An arginine on one helix of the target, a bacterial Immunity protein 35 domain-containing protein, draws hydrogen bonds from both chains of the starting antibody Fv. All structures and outcomes here are computed rather than measured, with changes in binding reflecting how a structure prediction model scores each mutant's interface.

Target sequence: MEYEVAKQRVHKFINDRFDSDDELIIEDEGIIETDFGWVFPYDSKKFLESGELIYASVGNAPIIFDNRDESIHITGTAHDVDYYINQHQEYYNPQS

Starting design: VH: EVQLVESGGGLIQPGGSLRLSCAASGFTFSKYHMSWVRQAPGKGLEWVSVIYAAGLTNYADSVKGRFTISRDNSKNTLYLQMSSLRAEDTAVYYCAREDMGYFDYWGQGTMVTVSS VL: DIQMTQSPFTLSASVGDRVTITCRASQSTYGFLNWYQQKPGKAPKLLIYAYNKLQSGVPSRFSGSESGTDFTLTISSLQPEDFATYYCQQPTPSGDTFGQGTKVEIK

A model of the two together, with the target as the first chain:
């Protein structure tokens, strides 16, 4: 799948999945490319346009997109993003 | 030691309101996603709602518009405000800690009975 | 959305038996498939996360496996304390979903 199509699917996913009054937008500068696909950080449109901490939360759990099977996975916030990338890479195997 | 203790259950009439609380200890509460999962008597587990560490929320369709999940990180407490209660909301309500899509610690639950 | 079909609903087995519980997802997974154990009158307990990883303190007689959308929990030698109901669970596009549960009864 092309990067731009994957990004669009993740954008739709975060806005469909979460009960948010504000549009959620992928933070382009924080996107991580991996061997299996991409990691997409995101935040509210108001925070990203204003830069004010009043709209920011503690940081949203980034979204893993696995390009091997086009799956979408919510991560956590208790650890660094690298922890979740490593967990996914080690334990998720769509080839069966 | 991770502990989750639910409270606030009881007997309520249909159409009524009730607020559940879950007191958390033994971990950095503010860094974890938290969920409510319920179990009707003699039935299986049903996910109800999640509040993510960053404050985003989601709800099962069966409770959307009637239940509100919230958290107070300064008190290490998770809440579920239930309104417009129905007989089918009768269940034990569990508080569960979530990381990367699984529930690693659970409270012992609090019983909500909705009966006329 | 993803539906989880668990089988069997109930099984009876003797101490020492090998027990196998199956969970089938209606489509590709949206995250790790996990297994929970619930004893009567108790809260559920995480048993296996990420298809086959044992939670701390879980005996090695428990194992998980995956093949496509089919997932299996195996108890290699059933013990009296393994009498319980077992649930699979995974994240879905709309939230989280559990299988219906499998009650394991000891003969």
């Amino acid at each position: 799948m092309e990067y731009e199509v994957a990004k669009q699917r993740v954008h739709k996913f975060i806005n469909d999945r979460f009960d948010s009054d504000d549009e959620l937008i992928i933070e382009d500068e924080g996107i991580i490319e991996t061997d299996f696909g991409w990691v997409f950080p995101y935040d509210s449109k108001k925070f990203l346009e204003s830069g004010e901490l009043i709209y920011a939360s503690v940081g949203n759990a980034p979204i893993i997109f696995d390009n091997r099977d086009e799956s979408i996975h919510i991560t956590g916030t208790a650890h660094d993003v690298d922890y979740y990338i490593n967990q996914h890479q080690e334990y998720y195997n769509p080839q069966s | 030691e991770v502990q989750l203790v639910e409270s606030g259950g009881g007997l309520i009439q249909p159409g009524g309101s009730l607020r559940l609380s879950c007191a958390a200890s033994g971990f950095t509460f503010s860094k974890y996603h938290m969920s409510w999962v319920r179990q009707a008597p003699g039935k299986g587990l049903e996910w109800v709602s999640v509040i993510y560490a960053a404050g985003l929320t989601n709800y099962a369709d069966s409770v959307k518009g009637r239940f509100t999940i919230s958290r107070d990180n300064s008190k290490n407490t998770l809440y579920l405000q239930m309104s417009s209660l129905r007989a089918e909301d009768t269940a034990v309500y569990y508080c569960a800690r979530e990381d990367m899509g699984y529930f690693d610690y659970w409270g012992q639950g609090t019983m909500v009975t909705v009966s006329s | 959305d993803i539906q989880m079909t668990q089988s069997p609903f109930t099984l009876s087995a003797s101490v020492g038996d090998r027990v196998t519980i199956t969970c089938r997802a209606s489509q590709s997974t949206y995250g790790f498939l996990n297994w929970y154990q619930q004893k009567p009158g108790k809260a559920p307990k995480l048993l296996i996360y990420a298809y086959n990883k044992l939670q701390s303190g879980v005996p090695s007689r428990f194992s998980g496996s995956e093949s496509g959308t089919d997932f299996t929990l195996t108890i290699s030698s059933l013990q009296p304390e393994d009498f319980a109901t077992y649930y699979c669970q995974q994240p879905t596009p709309s939230g989280d979903t559990f299988g219906q549960g499998t009650k394991v009864e000891i003969k």

Numbering is sequential along each chain. Antibody residues are marked heavy or light, and the rest belong to the target.

That arginine, Arg17, bonds to heavy Tyr52 and heavy Asn58, and to the backbones of light Thr92 and light Gly95. Nearby, heavy Leu56 covers a hydrophobic patch of Phe18, Leu24 and Tyr42. CDR-H1 follows the target loop from Thr75 to Ala78, CDR-H3 meets the helix bearing Tyr84, and the light chain reaches Tyr91 and Tyr92.

## Mutant 1: heavy 52

With phenylalanine in place of heavy Tyr52, the mutant ranks worse than the starting design. The ring still lies against Phe18, but the hydrogen bond to Arg17 and the contact with Ile74 disappear. The hydroxyl probably helps position the ring, though contacts elsewhere also lapse, including the backbone bond from heavy Lys31 to Ala78.

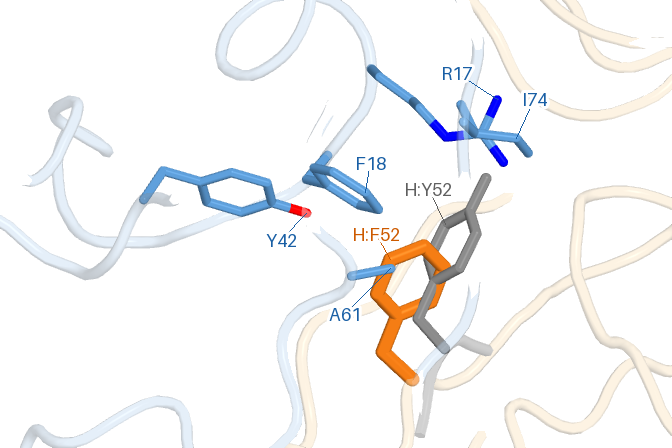
Phenylalanine (orange) in place of heavy Tyr52 (gray), with target residues including Arg17, Phe18 and Ile74 in blue. Each close-up shows one of several predicted models, with close polar atoms joined by dashes; a bond that most other predictions lack is treated as absent in the text.

## Mutant 2: heavy 100 and light 30

Leucine in place of heavy Met100, with threonine in place of light Tyr30, weakens predicted binding. Leucine keeps Tyr84 and Gln87 but trades His88 for Thr75. Threonine makes a backbone hydrogen bond to His73 while giving up the ring's contacts with Phe13 and Ile72. Lost aromatic packing may be the cost, but either change could be responsible.

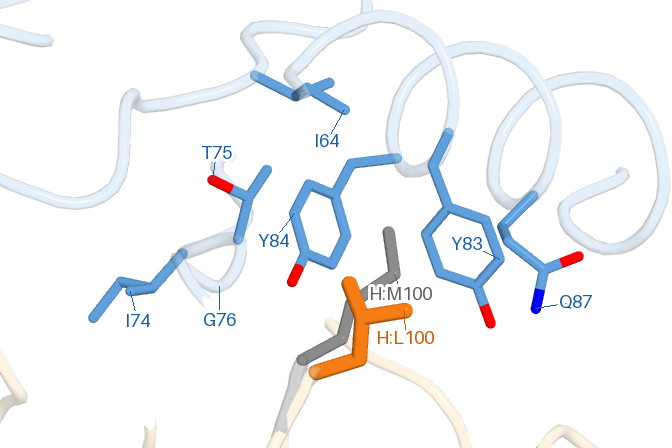
Leucine in place of heavy Met100, near target Thr75, Tyr84 and Gln87.

## Mutant 3: heavy 56 and light 96

Isoleucine in place of both heavy Leu56 and light Asp96 ranks far worse. Beforehand, the leucine covers the hydrophobic patch and the aspartate has no stable target partner. The mutant cannot be placed reliably on the target, so its contacts offer no explanation.

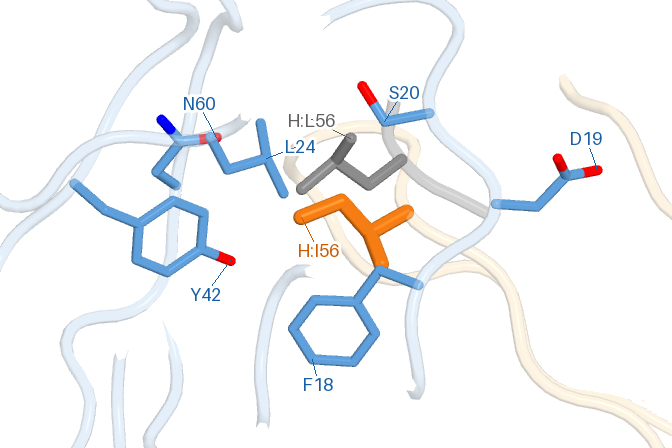
Isoleucine in place of heavy Leu56, with target Phe18, Leu24 and Tyr42.

## Mutant 4: heavy 54

The modelled interface deteriorates sharply with isoleucine in place of heavy Ala54. In CDR-H2, alanine touches only Asn60, while isoleucine also reaches Tyr42, Val58 and Gly59. However, heavy Tyr59 leaves Asp19 and light Phe32 leaves Tyr91, suggesting that the added bulk shifts how the antibody sits.

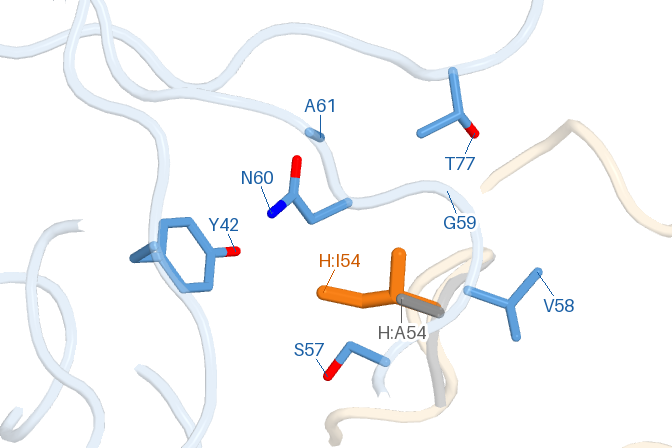
Isoleucine in place of heavy Ala54, beside target Tyr42, Val58, Gly59 and Asn60.

## Mutant 5: light 51 and 92

Glutamine in place of light Tyr51 and tryptophan in place of light Thr92 leave the ranking about level, and neither is kept. Glutamine exchanges packing against Tyr92 for a hydrogen bond to the Tyr91 backbone. Tryptophan preserves the bond to Arg17, plausibly because it comes from the antibody's main chain.

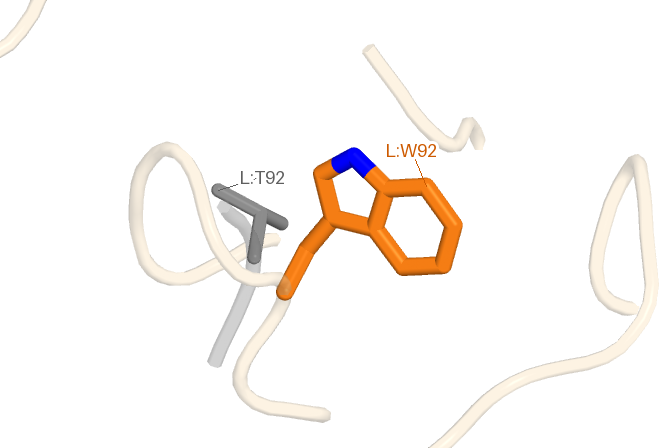
Tryptophan in place of light Thr92, with no target residue close enough to draw.

## Mutant 6: heavy 56 and light 32

Pairing isoleucine in place of heavy Leu56 with tyrosine in place of light Phe32 is inferior by the score. Isoleucine covers the same patch as leucine. Tyrosine keeps Tyr92, loses Tyr91 and hydrogen-bonds to His88, while heavy Met100 loses Gln87. New polar bonds need not repay the cost of shedding water, although the effects of these changes cannot be separated.

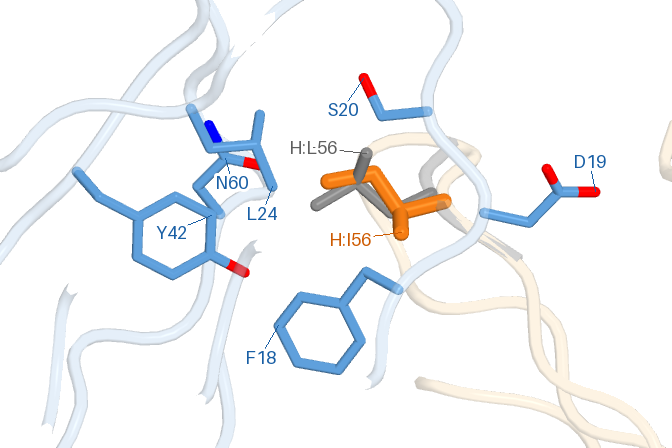
Isoleucine in place of heavy Leu56, near target Phe18, Leu24 and Tyr42.

## Mutant 7: heavy 54

Valine in place of heavy Ala54 ranks worse. It retains Asn60 and adds Ser57 and Gly59. The penalty is milder than with the larger isoleucine, as would be expected if room beside this target loop is limited.

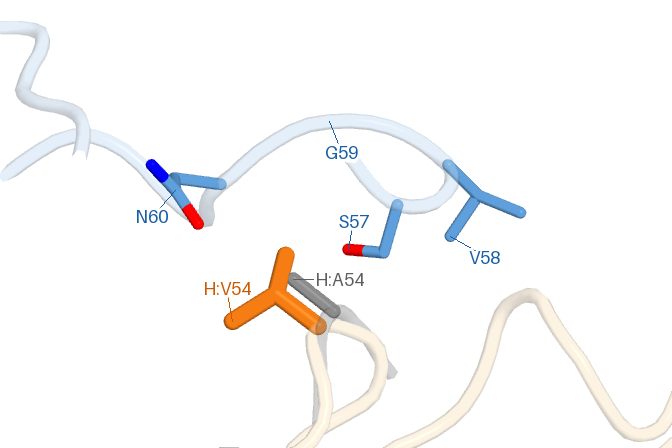
Valine in place of heavy Ala54, beside target Ser57 to Asn60.

## Mutant 8: heavy 54

Predicted binding is weaker with leucine in place of heavy Ala54. Contact moves from Asn60 to Val58 and Gly59, and heavy Tyr59 loses Asp19. Leucine branches farther from the backbone than valine or isoleucine, so size seems the shared problem, with shape affecting its severity.

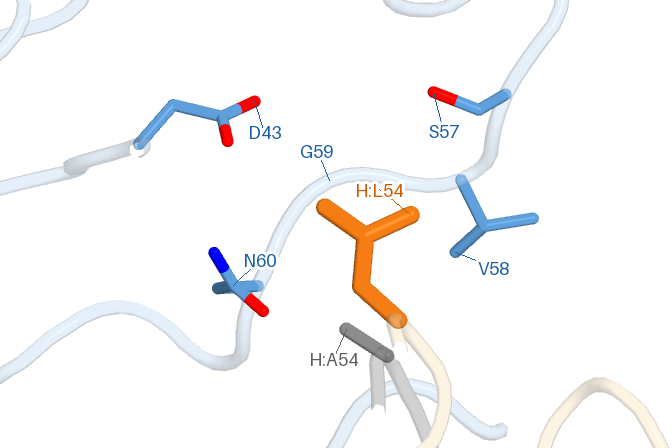
Leucine in place of heavy Ala54, near target Val58, Gly59 and Asn60.

## Mutant 9: light 95

Proline in place of light Gly95 is far inferior by the score. This CDR-L3 position loses its backbone hydrogen bond to Arg17 and finds no lasting substitute. Proline lacks an amide hydrogen and cannot adopt many of glycine's conformations, so it probably distorts the loop that receives the arginine.

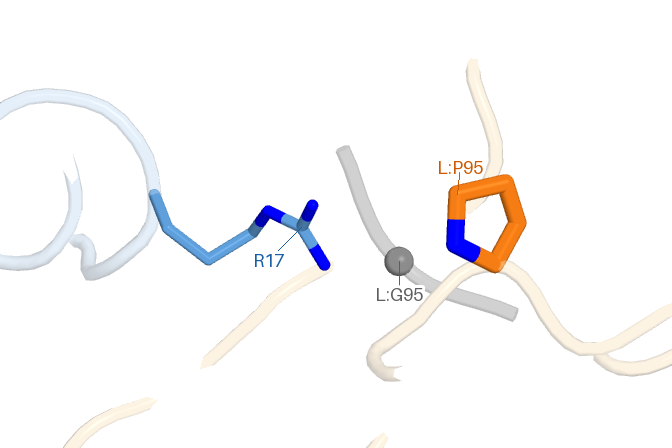
Proline in place of light Gly95, with target Arg17.

## Mutant 10: light 49

With glycine in place of light Tyr49, the modelled interface deteriorates. This framework tyrosine only grazes Gln87, and glycine makes no consistent contact. Yet heavy Met100 loses Gln87 and heavy Lys31 loses its bond to Ala78, while other contacts form. The ring may therefore support the binding loops indirectly.

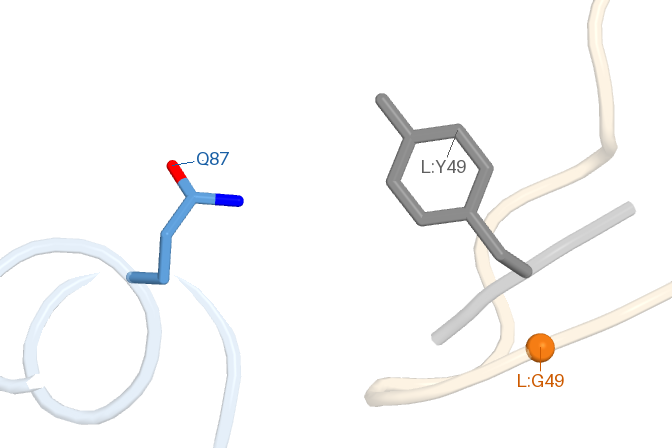
Glycine in place of light Tyr49, with target Gln87.

## Mutant 11: light 93

Glycine in place of light Pro93 makes predicted binding much weaker. Proline only brushes Phe13 and Arg17. Glycine gains a backbone hydrogen bond to Arg17, but neighbouring light Thr92 loses its own. The proline's likely value is in holding CDR-L3 in shape.

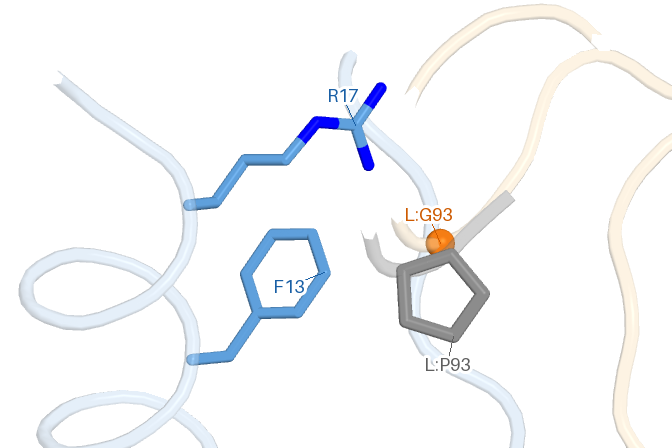
Glycine in place of light Pro93, near target Phe13 and Arg17.

## Mutant 12: heavy 56

Alanine in place of heavy Leu56 ranks far worse. Where leucine spans Phe18, Leu24 and Tyr42, the methyl group scarcely reaches Phe18. Because the change comes alone, it argues that burying this hydrophobic patch matters.

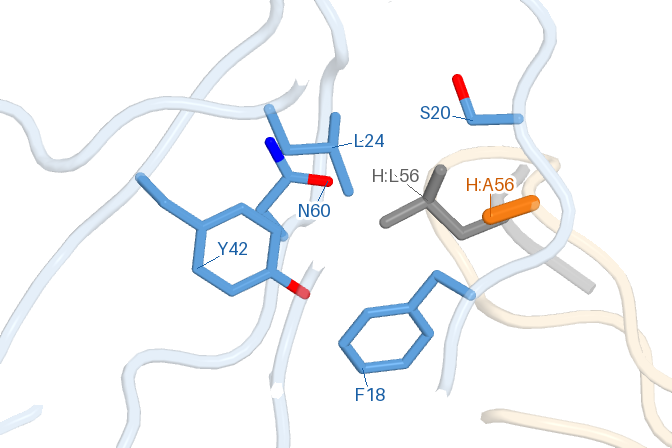
Alanine in place of heavy Leu56, with target Phe18, Leu24 and Tyr42.

## Mutant 13: heavy 33

Predicted binding is essentially unchanged with asparagine in place of heavy His33, and the starting design remains the best design so far. Histidine bonds to the Thr75 backbone and rests against Gly76, whereas asparagine just skims Thr77. Heavy Leu56 also slips from Leu24 and Tyr42. New hydrogen bonds from heavy Asp99 to the Thr77 and Ala78 backbones may compensate.

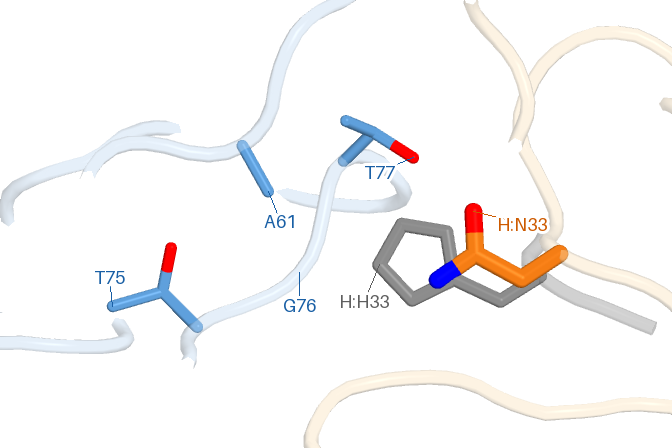
Asparagine in place of heavy His33, beside target Thr75, Gly76 and Thr77.

## Mutant 14: light 51 and 96

With methionine in place of light Tyr51 and leucine in place of light Asp96, the modelled interface improves, making this the best design so far. Methionine lies against Tyr92 as tyrosine does, and neither residue at light 96 holds a target contact. A more adaptable side chain or the removal of a charge could help, but the contacts do not explain the gain.

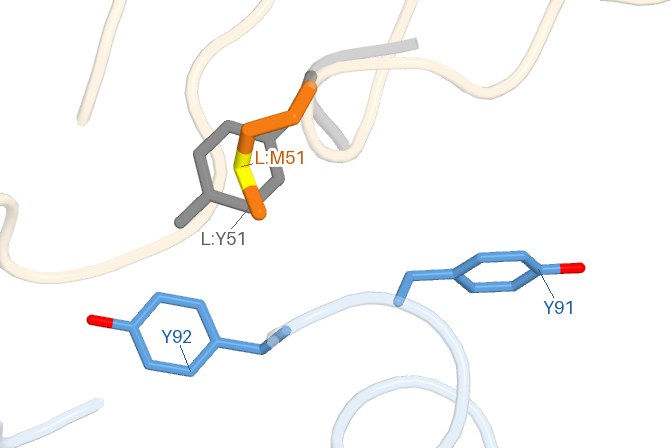
Methionine in place of light Tyr51, near target Tyr91 and Tyr92.

## Mutant 15: light 52

Added to that design, serine in place of light Asn52 ranks better and is carried forward. Asparagine has no stable partner on the target, while serine lightly touches Tyr91, and light Thr29 gains a hydrogen bond to Tyr92. The smaller side chain may let CDR-L1 and CDR-L2 settle around these tyrosines.

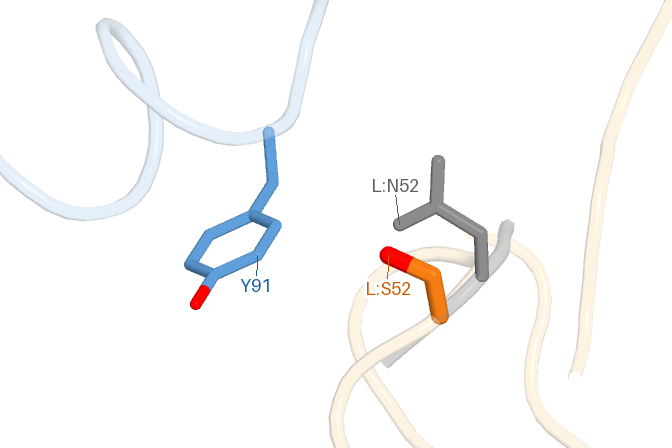
Serine in place of light Asn52, beside target Tyr91.

## Mutant 16: heavy 32 and 33

Leucine in place of heavy Tyr32, with threonine in place of heavy His33, ranks far worse than the best design so far. Leucine keeps Ala78, but threonine loses Thr75 and Gly76. The bonds from heavy Lys31 to Ala78 and from light Thr29 to Tyr92 also go. Since asparagine is tolerated at heavy 33, losing histidine is not a sufficient explanation. Heavy Asp99 gains no compensating bonds here, and either change may unsettle CDR-H1.

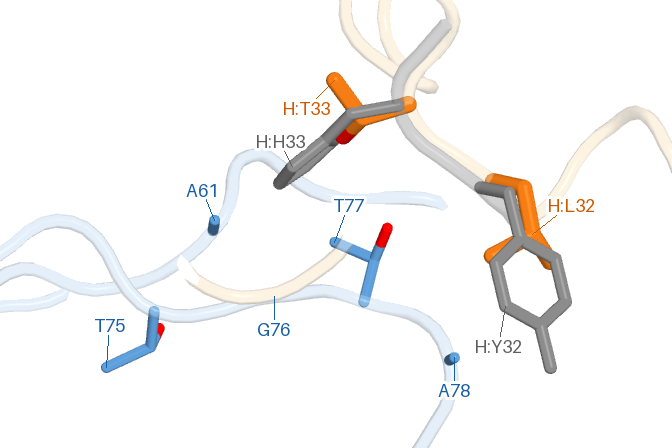
Leucine in place of heavy Tyr32 and threonine in place of heavy His33, along target Thr75 to Ala78.

## What the target wants

The best design overall is mutant 15, which ranks above the start and has a confidently predicted interface. It carries light Met51, light Ser52 and light Leu96.

Final design: VH: EVQLVESGGGLIQPGGSLRLSCAASGFTFSKYHMSWVRQAPGKGLEWVSVIYAAGLTNYADSVKGRFTISRDNSKNTLYLQMSSLRAEDTAVYYCAREDMGYFDYWGQGTMVTVSS VL: DIQMTQSPFTLSASVGDRVTITCRASQSTYGFLNWYQQKPGKAPKLLIYAMSKLQSGVPSRFSGSESGTDFTLTISSLQPEDFATYYCQQPTPSGLTFGQGTKVEIK

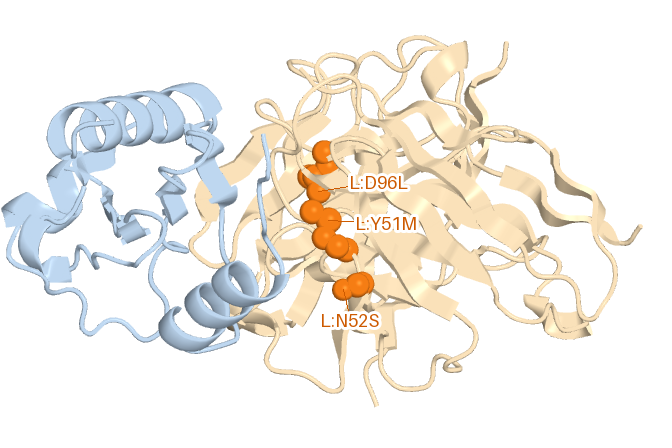
The final complex, with the target pale blue, the antibody pale orange and the changed side chains as orange spheres.

On the heavy chain, the predictions favor leucine at 56 over Phe18, Leu24 and Tyr42, and a small alanine at 54 beside Asn60. Tyrosine is preferred to phenylalanine at heavy 52, where it meets Phe18 and Ile74, although its bond to Arg17 is absent from the final model. CDR-H1 bonds to the loop from Thr75 to Ala78, with histidine or asparagine acceptable at heavy 33, while heavy Asp99 and heavy Met100 engage Tyr84.

On the light chain, they favor proline at 93 and glycine at 95, in a loop that holds Arg17 through its backbone. Around Tyr91 and Tyr92, the preferred design retains light Phe32 and has a small serine at light 52. Methionine at light 51 and leucine at light 96 are supported only as a pair.

The predictions argue against adding hydrophobic bulk at heavy 54, shrinking heavy 56, removing the ring at light 49 or altering the backbone freedom of CDR-L3. Extra contacts alone are a poor guide here, and residues that hardly meet the target can still matter greatly to the modelled interface.